The binder covers a largely helical surface of a GNAT family N-acetyltransferase from a Clostridiaceae bacterium, where exposed hydrophobic side chains lie among acidic ones. Every structure and outcome described here is a computed prediction, untested by experiment.

Target sequence: MADKSGKLDQLNFRIIDTDSDDYGQTLLIRHEILRRPLGKSIAEDDLSRENEDCILGAFYGEQLIAMATLKDSSEKDALLRYVVVDETWRRSGIGTAIILRLEEEARRRNKKSIRLMARITVVPFYENLGYSKIGEPFIPDNHSVVHVWMARDL

Starting design, a 90-residue minibinder: MLTRAERRKINLELLRLFIEAPESPERRRRFAALVRKHPDNVAWLKRVVSASAFPPDDPIERLVADAVRDLPTVEDIARVLEEGADARDR

Backbone model:
């Protein structure tokens, strides 16, 4: 118990308001990790209603190093989007910590399931968290990377 | 005074123009006009970029200073902003 100072213990997890400076950091990390490698910009995404979403960030000091969003998809379903972890922090449990926290938020909102669209290369990560594939892999419009829908009952 | 929605819209436009590296005189003029007109939103952009794990090659302060220096008049700034607003879906 004396060694509880792992990387996760040094992080501040907090909800990010779309009117805050922290929200700007969510745009930069999503751009650099999720869009720039595909030759795209986060500015091409329709983010006009993100003020209605739960945006969770993990911060090391003032720097945002991981995030995800939870969107109400329907009365009983939630949609997990924009799961991103800075490369230098991968495999430290941060992605798991963010997803588990958003699953708890979905439960607080009386959701019965949570869904996401996963790049095929990260499917094993979500399967270890209890998610299952739905349907066949596909390539979304304007993407070059194979994806598949996944879901978990809450 | 700007509403929260108006402030967010200007913040996103500034960030869009910043990250998409405008290659046209029109985009450069639009960025400069927003920089001159909206100092609180520019302060927001500077804080966001400075705190980011993805620092730009050129300092944001230099890019902003260049934009402010290069526009000729208040009327020109207003015209550029009105032209941009008319071109976008409202």

The binder meets the target mainly through its first and third helices. On helix 1, Leu15 and Ile19 rest on the target's Leu28, while Arg4 forms a salt bridge with the target's Asp19. On helix 3, Trp44, Arg47 and Val48 gather around the target's Asp21.

The thing to know about R16K is that it is predicted to strengthen the interaction with the target. On helix 1, lysine lies against the target's Ala43 just as arginine did. Nearby, the binder's Leu12 and Leu15 gain contact with the target's Tyr23 and Gly24, and its Glu20 no longer sits close to the like-charged Glu44. The smaller side chain may let the helix settle better. This mutant becomes the current lead.

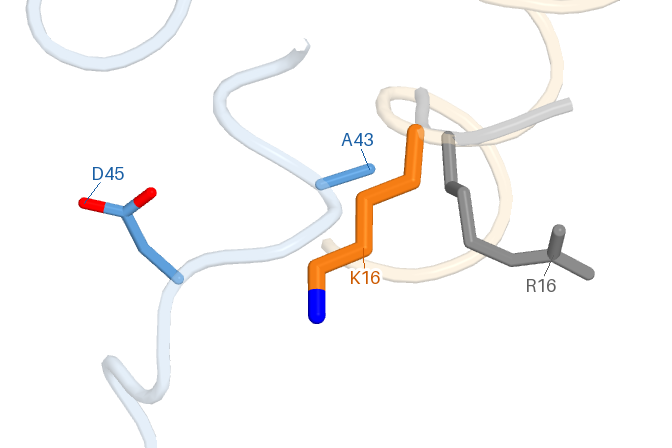
R16K beside the target's Ala43 and Asp45, with the old side chain gray, the new one orange and target residues blue. The close-ups each come from a single predicted structure, whose polar contacts are dashed; only those that persist from model to model count as bonds in the text.

L15W appears to impair predicted binding severely. Leu15 nestles against the target's Gly24, Leu27 and Leu28, whereas the tryptophan mutant has no reliable placement. A rigid double ring is probably too bulky for this spot, and leucine stays.

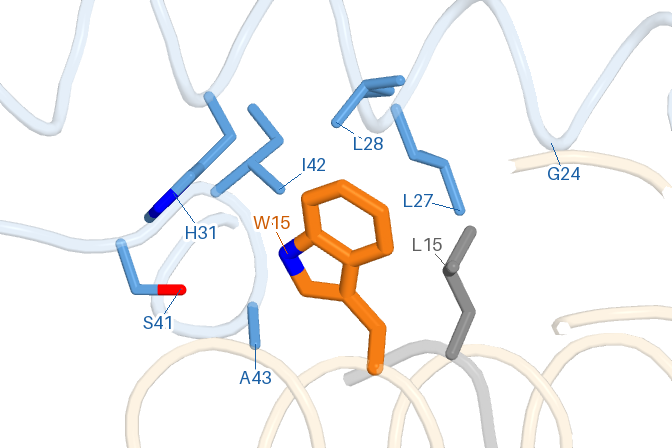
L15W with the target's Gly24, Leu27, Leu28 and His31.

R8H with I19F, set against the current lead, is far weaker in prediction. Arg8 hydrogen-bonds to the target's Thr18, and Ile19 touches its Leu28 and His31. Histidine may lack the reach, or phenylalanine may crowd its neighbors, but the complex is too uncertain to tell. Both edits are dropped.

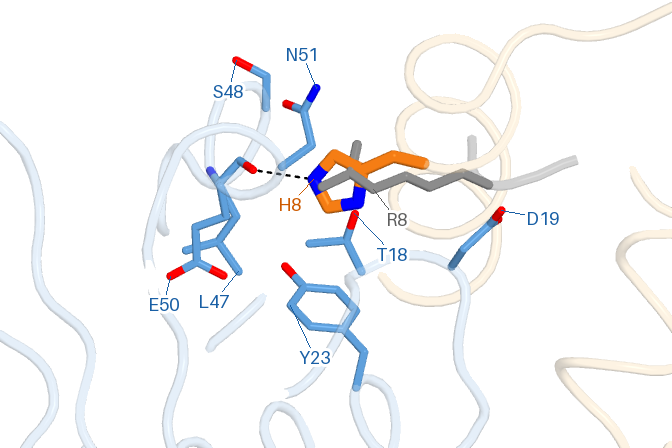
R8H with target residues including Thr18, Tyr23 and Asn51.

The pair L12K and A53V is expected to weaken the interaction greatly, and no dependable complex emerges. Leu12 on helix 1 leans on the target's Tyr23, while Ala53, in a loop, only grazes Gln25, Gln63 and Leu64. A charge in a hydrophobic contact is a plausible cost, though the valine could also matter. Neither is kept.

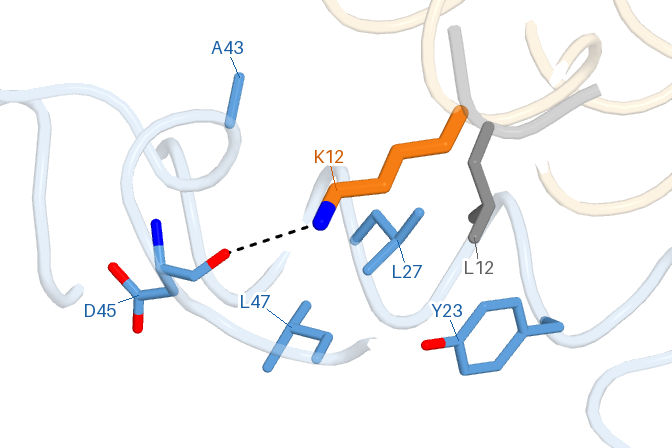
L12K with the target's Tyr23, Leu27 and Leu47.

W44R with V48A appears to impair modelled binding badly, leaving the binder's position uncertain. In the current lead both helix 3 residues lie against the target's Asp21 and Gly24, and Trp44 also hydrogen-bonds to Asp21. The pair removes much nonpolar surface at once, and this mutant cannot separate the two effects. It is set aside.

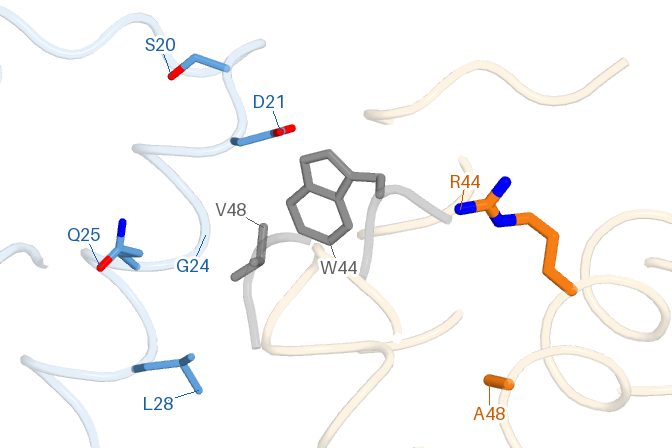
V48A and W44R, overlaid on the earlier design's pose, near the target's Asp21, Gly24 and Leu28.

K16L and the current lead are about equivalent in predicted binding. Leucine keeps the contact with the target's Ala43, suggesting that a charge is not essential here. Elsewhere, the binder's Glu61 gains a salt bridge to the target's Arg36, while Leu12 loses touch with Tyr23. Lysine stays.

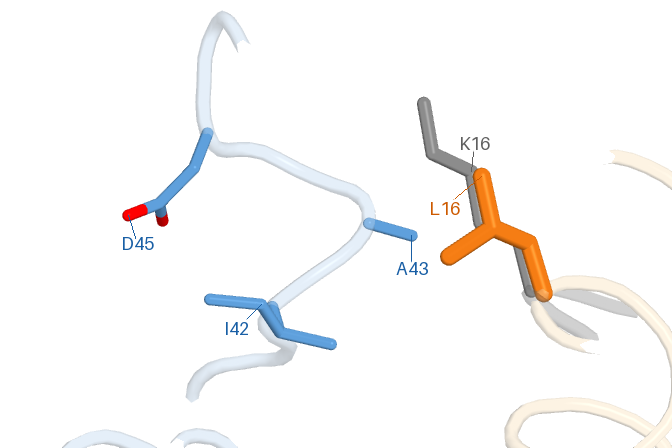
K16L beside the target's Ile42, Ala43 and Asp45.

The thing to know about V48R is that it sharply weakens the predicted interaction. Val48 fits against the target's Asp21 and Gly24, and with arginine no convincing complex forms. Despite the nearby acid, a long charged side chain probably has little room where a helix approaches a glycine so closely. Valine remains.

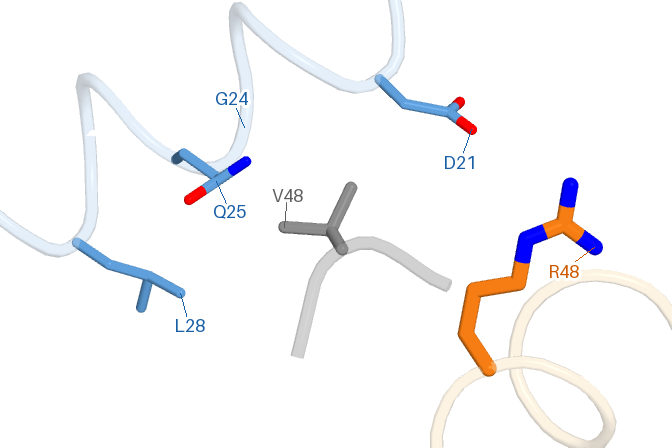
V48R, overlaid on the earlier design's pose, with the target's Asp21, Gly24, Gln25 and Leu28.

L15M with W44R appears to improve predicted binding. Methionine retains leucine's contacts with the target's Gly24, Leu27 and Leu28, and its flexible chain presumably adapts where tryptophan could not. Arg44 trades tryptophan's contacts for a salt bridge to the target's Asp21 and a hydrogen bond to the backbone of Asp19. The binder's Leu12 also shifts from the target's Tyr23 to Leu47.

Neither edit can take sole credit, and both enter the current lead. Since Arg44 is accommodated here, V48A becomes the likelier culprit in the earlier pairing.

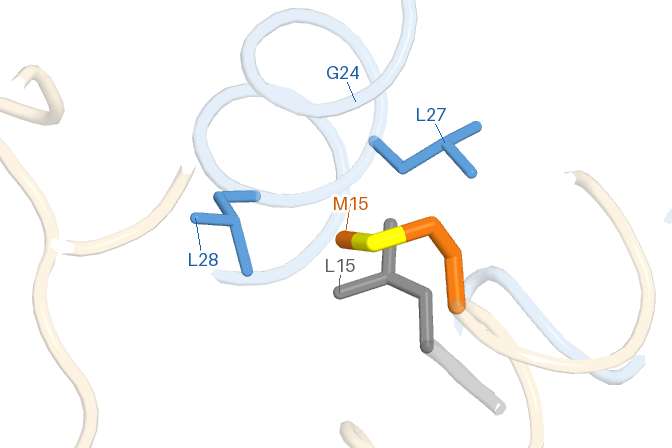
L15M against the target's Gly24, Leu27 and Leu28.

R4K with A51G comes out far weaker than the current lead in prediction, with no trustworthy pose. Arg4 bridges the target's Asp17 and Asp19, and Ala51 touches its Glu62. Lysine may span two acids less well, and glycine may loosen helix 3. Both are discarded.

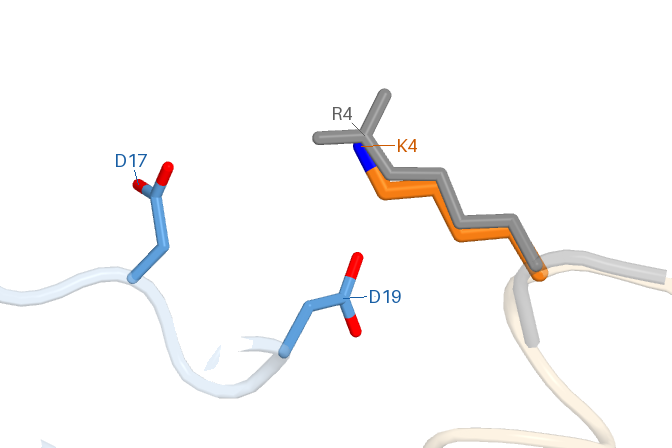
R4K facing the target's Asp17 and Asp19.

R47Y is predicted to weaken the interaction greatly. Arg47 on helix 3 forms a salt bridge with the target's Asp21, which neutral tyrosine cannot reproduce. Losing it may be why the binder finds no clear placement. Arginine is retained.

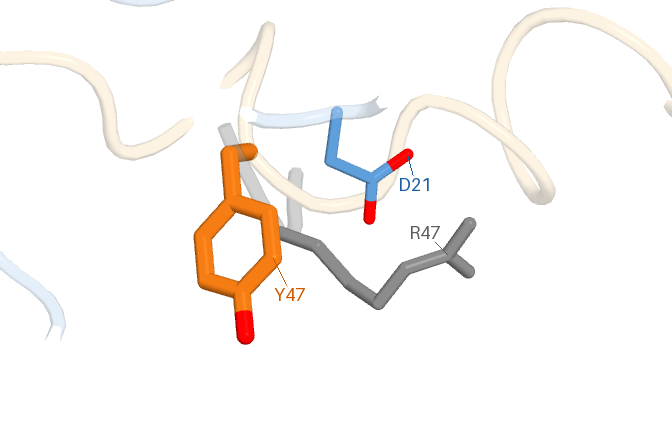
R47Y, overlaid on the earlier design's pose, beside the target's Asp21.

K16W with A53Y appears to impair computed binding. Tryptophan adds contacts with the target's Leu27 and Ile42 to that with Ala43, but gives up lysine's hydrogen bond to the Asp45 backbone. Tyr53 loses alanine's contact with the target's Gln63. Farther away, the binder's Arg4 parts from Asp17, and Arg8 from Thr18 and Asn51. Added bulk may shift the binder, so that local gains cost contacts elsewhere. The pair is not kept.

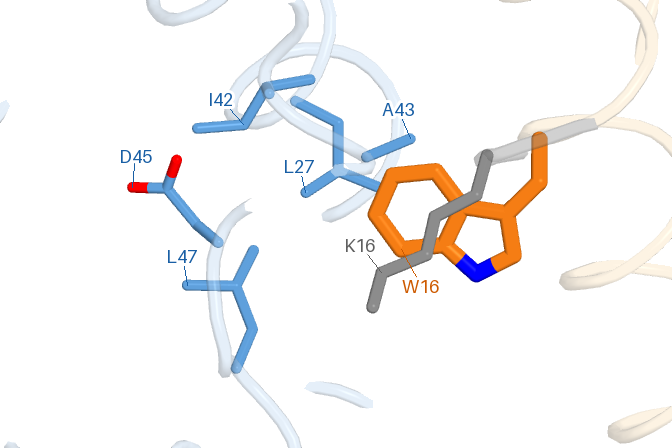
K16W among the target's Leu27, Ile42, Ala43 and Asp45.

R27L with R29E, compared with the current lead, is stronger in prediction. Both positions lie on the binder's helix 2 and have no consistent contact with the target before or after, so the contacts do not explain the gain. Both edits are carried forward.

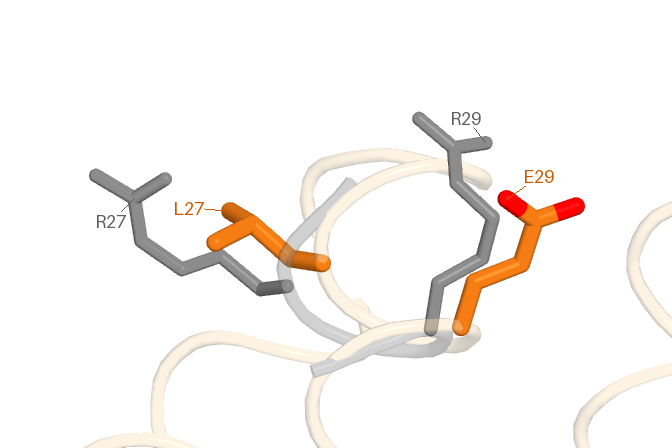
R27L and R29E, with no target residue near enough to be drawn.

The thing to know about R44Q with F54D is that the pair greatly weakens the predicted interaction, leaving the pose unresolved. Arg44 now forms salt bridges with the target's Asp19 and Asp21, while Phe54, in a loop, rests on its Leu28. One edit removes a complementary charge, and the other brings an acid to a hydrophobic contact on an acidic target. Either could be costly, and both are dropped.

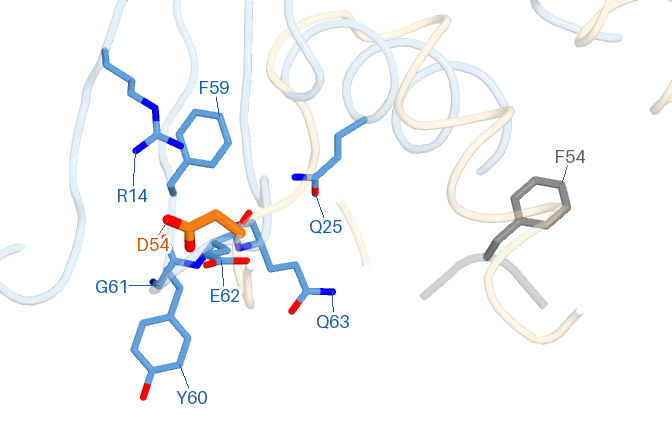
F54D, overlaid on the earlier design's pose, with target residues including Gln25, Glu62 and Gln63.

E20L with A51L appears to improve modelled binding. Leu20 keeps glutamate's contact with the target's Ala43 without its negative charge. Where Ala51 only brushed the target's Gln25 and Gln63, Leu51 lies against Gln25 and hydrogen-bonds through its backbone to Gln63. A few contacts lapse, including that of the binder's Phe54 with Leu28. Fuller packing, reduced repulsion or both may explain the gain, and the pair joins the current lead.

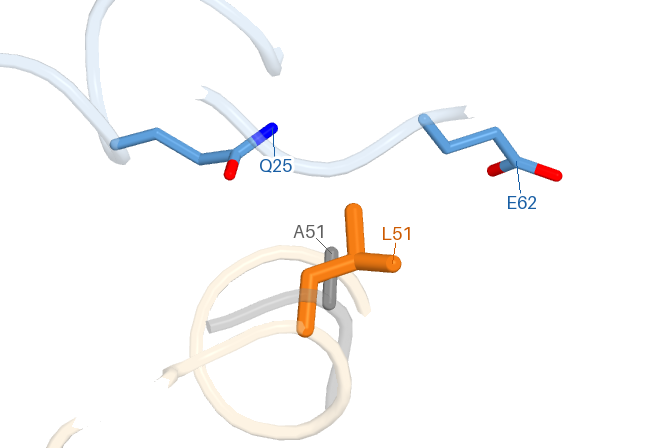
A51L beside the target's Gln25 and Glu62.

R47L is far weaker than the current lead in prediction, with no credible complex. Arg47 both touches the target's Asp21 and pairs with its charge. Leucine, like tyrosine, cannot form that salt bridge, which points to the charge as the important feature. Arginine stays.

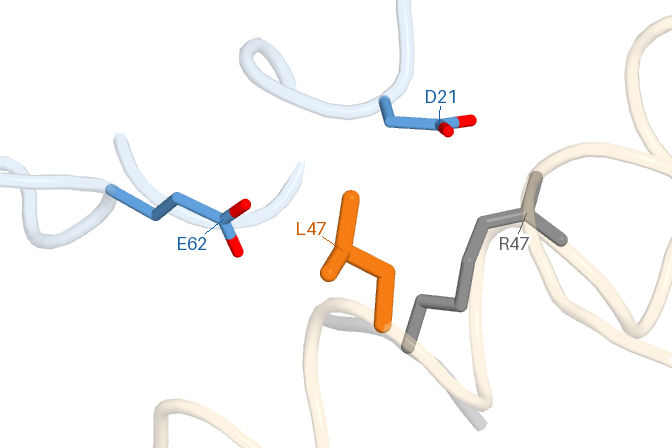
R47L near the target's Asp21 and Glu62.

The best design overall carries L15M, R16K, E20L, R27L, R29E, W44R and A51L. It is predicted to bind far better than the start, with a confidently modelled interface.

Final design: MLTRAERRKINLELMKLFILAPESPELRERFAALVRKHPDNVARLKRVVSLSAFPPDDPIERLVADAVRDLPTVEDIARVLEEGADARDR

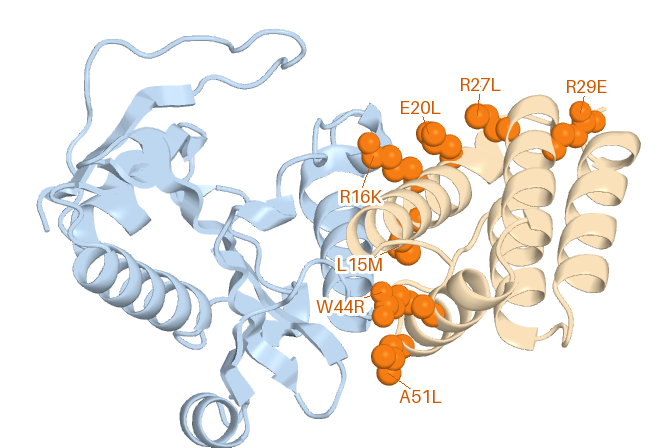
The final complex, with the target pale blue, the binder pale orange and side chains that differ from the start as orange spheres.

Against this target, the predictions favor arginines facing the acidic cluster of Asp17, Asp19 and Asp21. The case is clearest for the binder's Arg47, supported by Arg4 and Arg44, with Arg8 alongside at the target's Thr18. Next to this cluster, they favor modestly sized hydrophobic side chains over the target's Gly24, Leu27 and Leu28: methionine or leucine at binder position 15, isoleucine at 19 and valine at 48. At the edges, lysine or leucine suits position 16, and the best design has leucines at 12, 20 and 51 and phenylalanine at 54, though these were only varied in pairs. The predictions argue most directly against a bulky ring at 15, a long charged side chain at 48 and a neutral replacement for Arg47.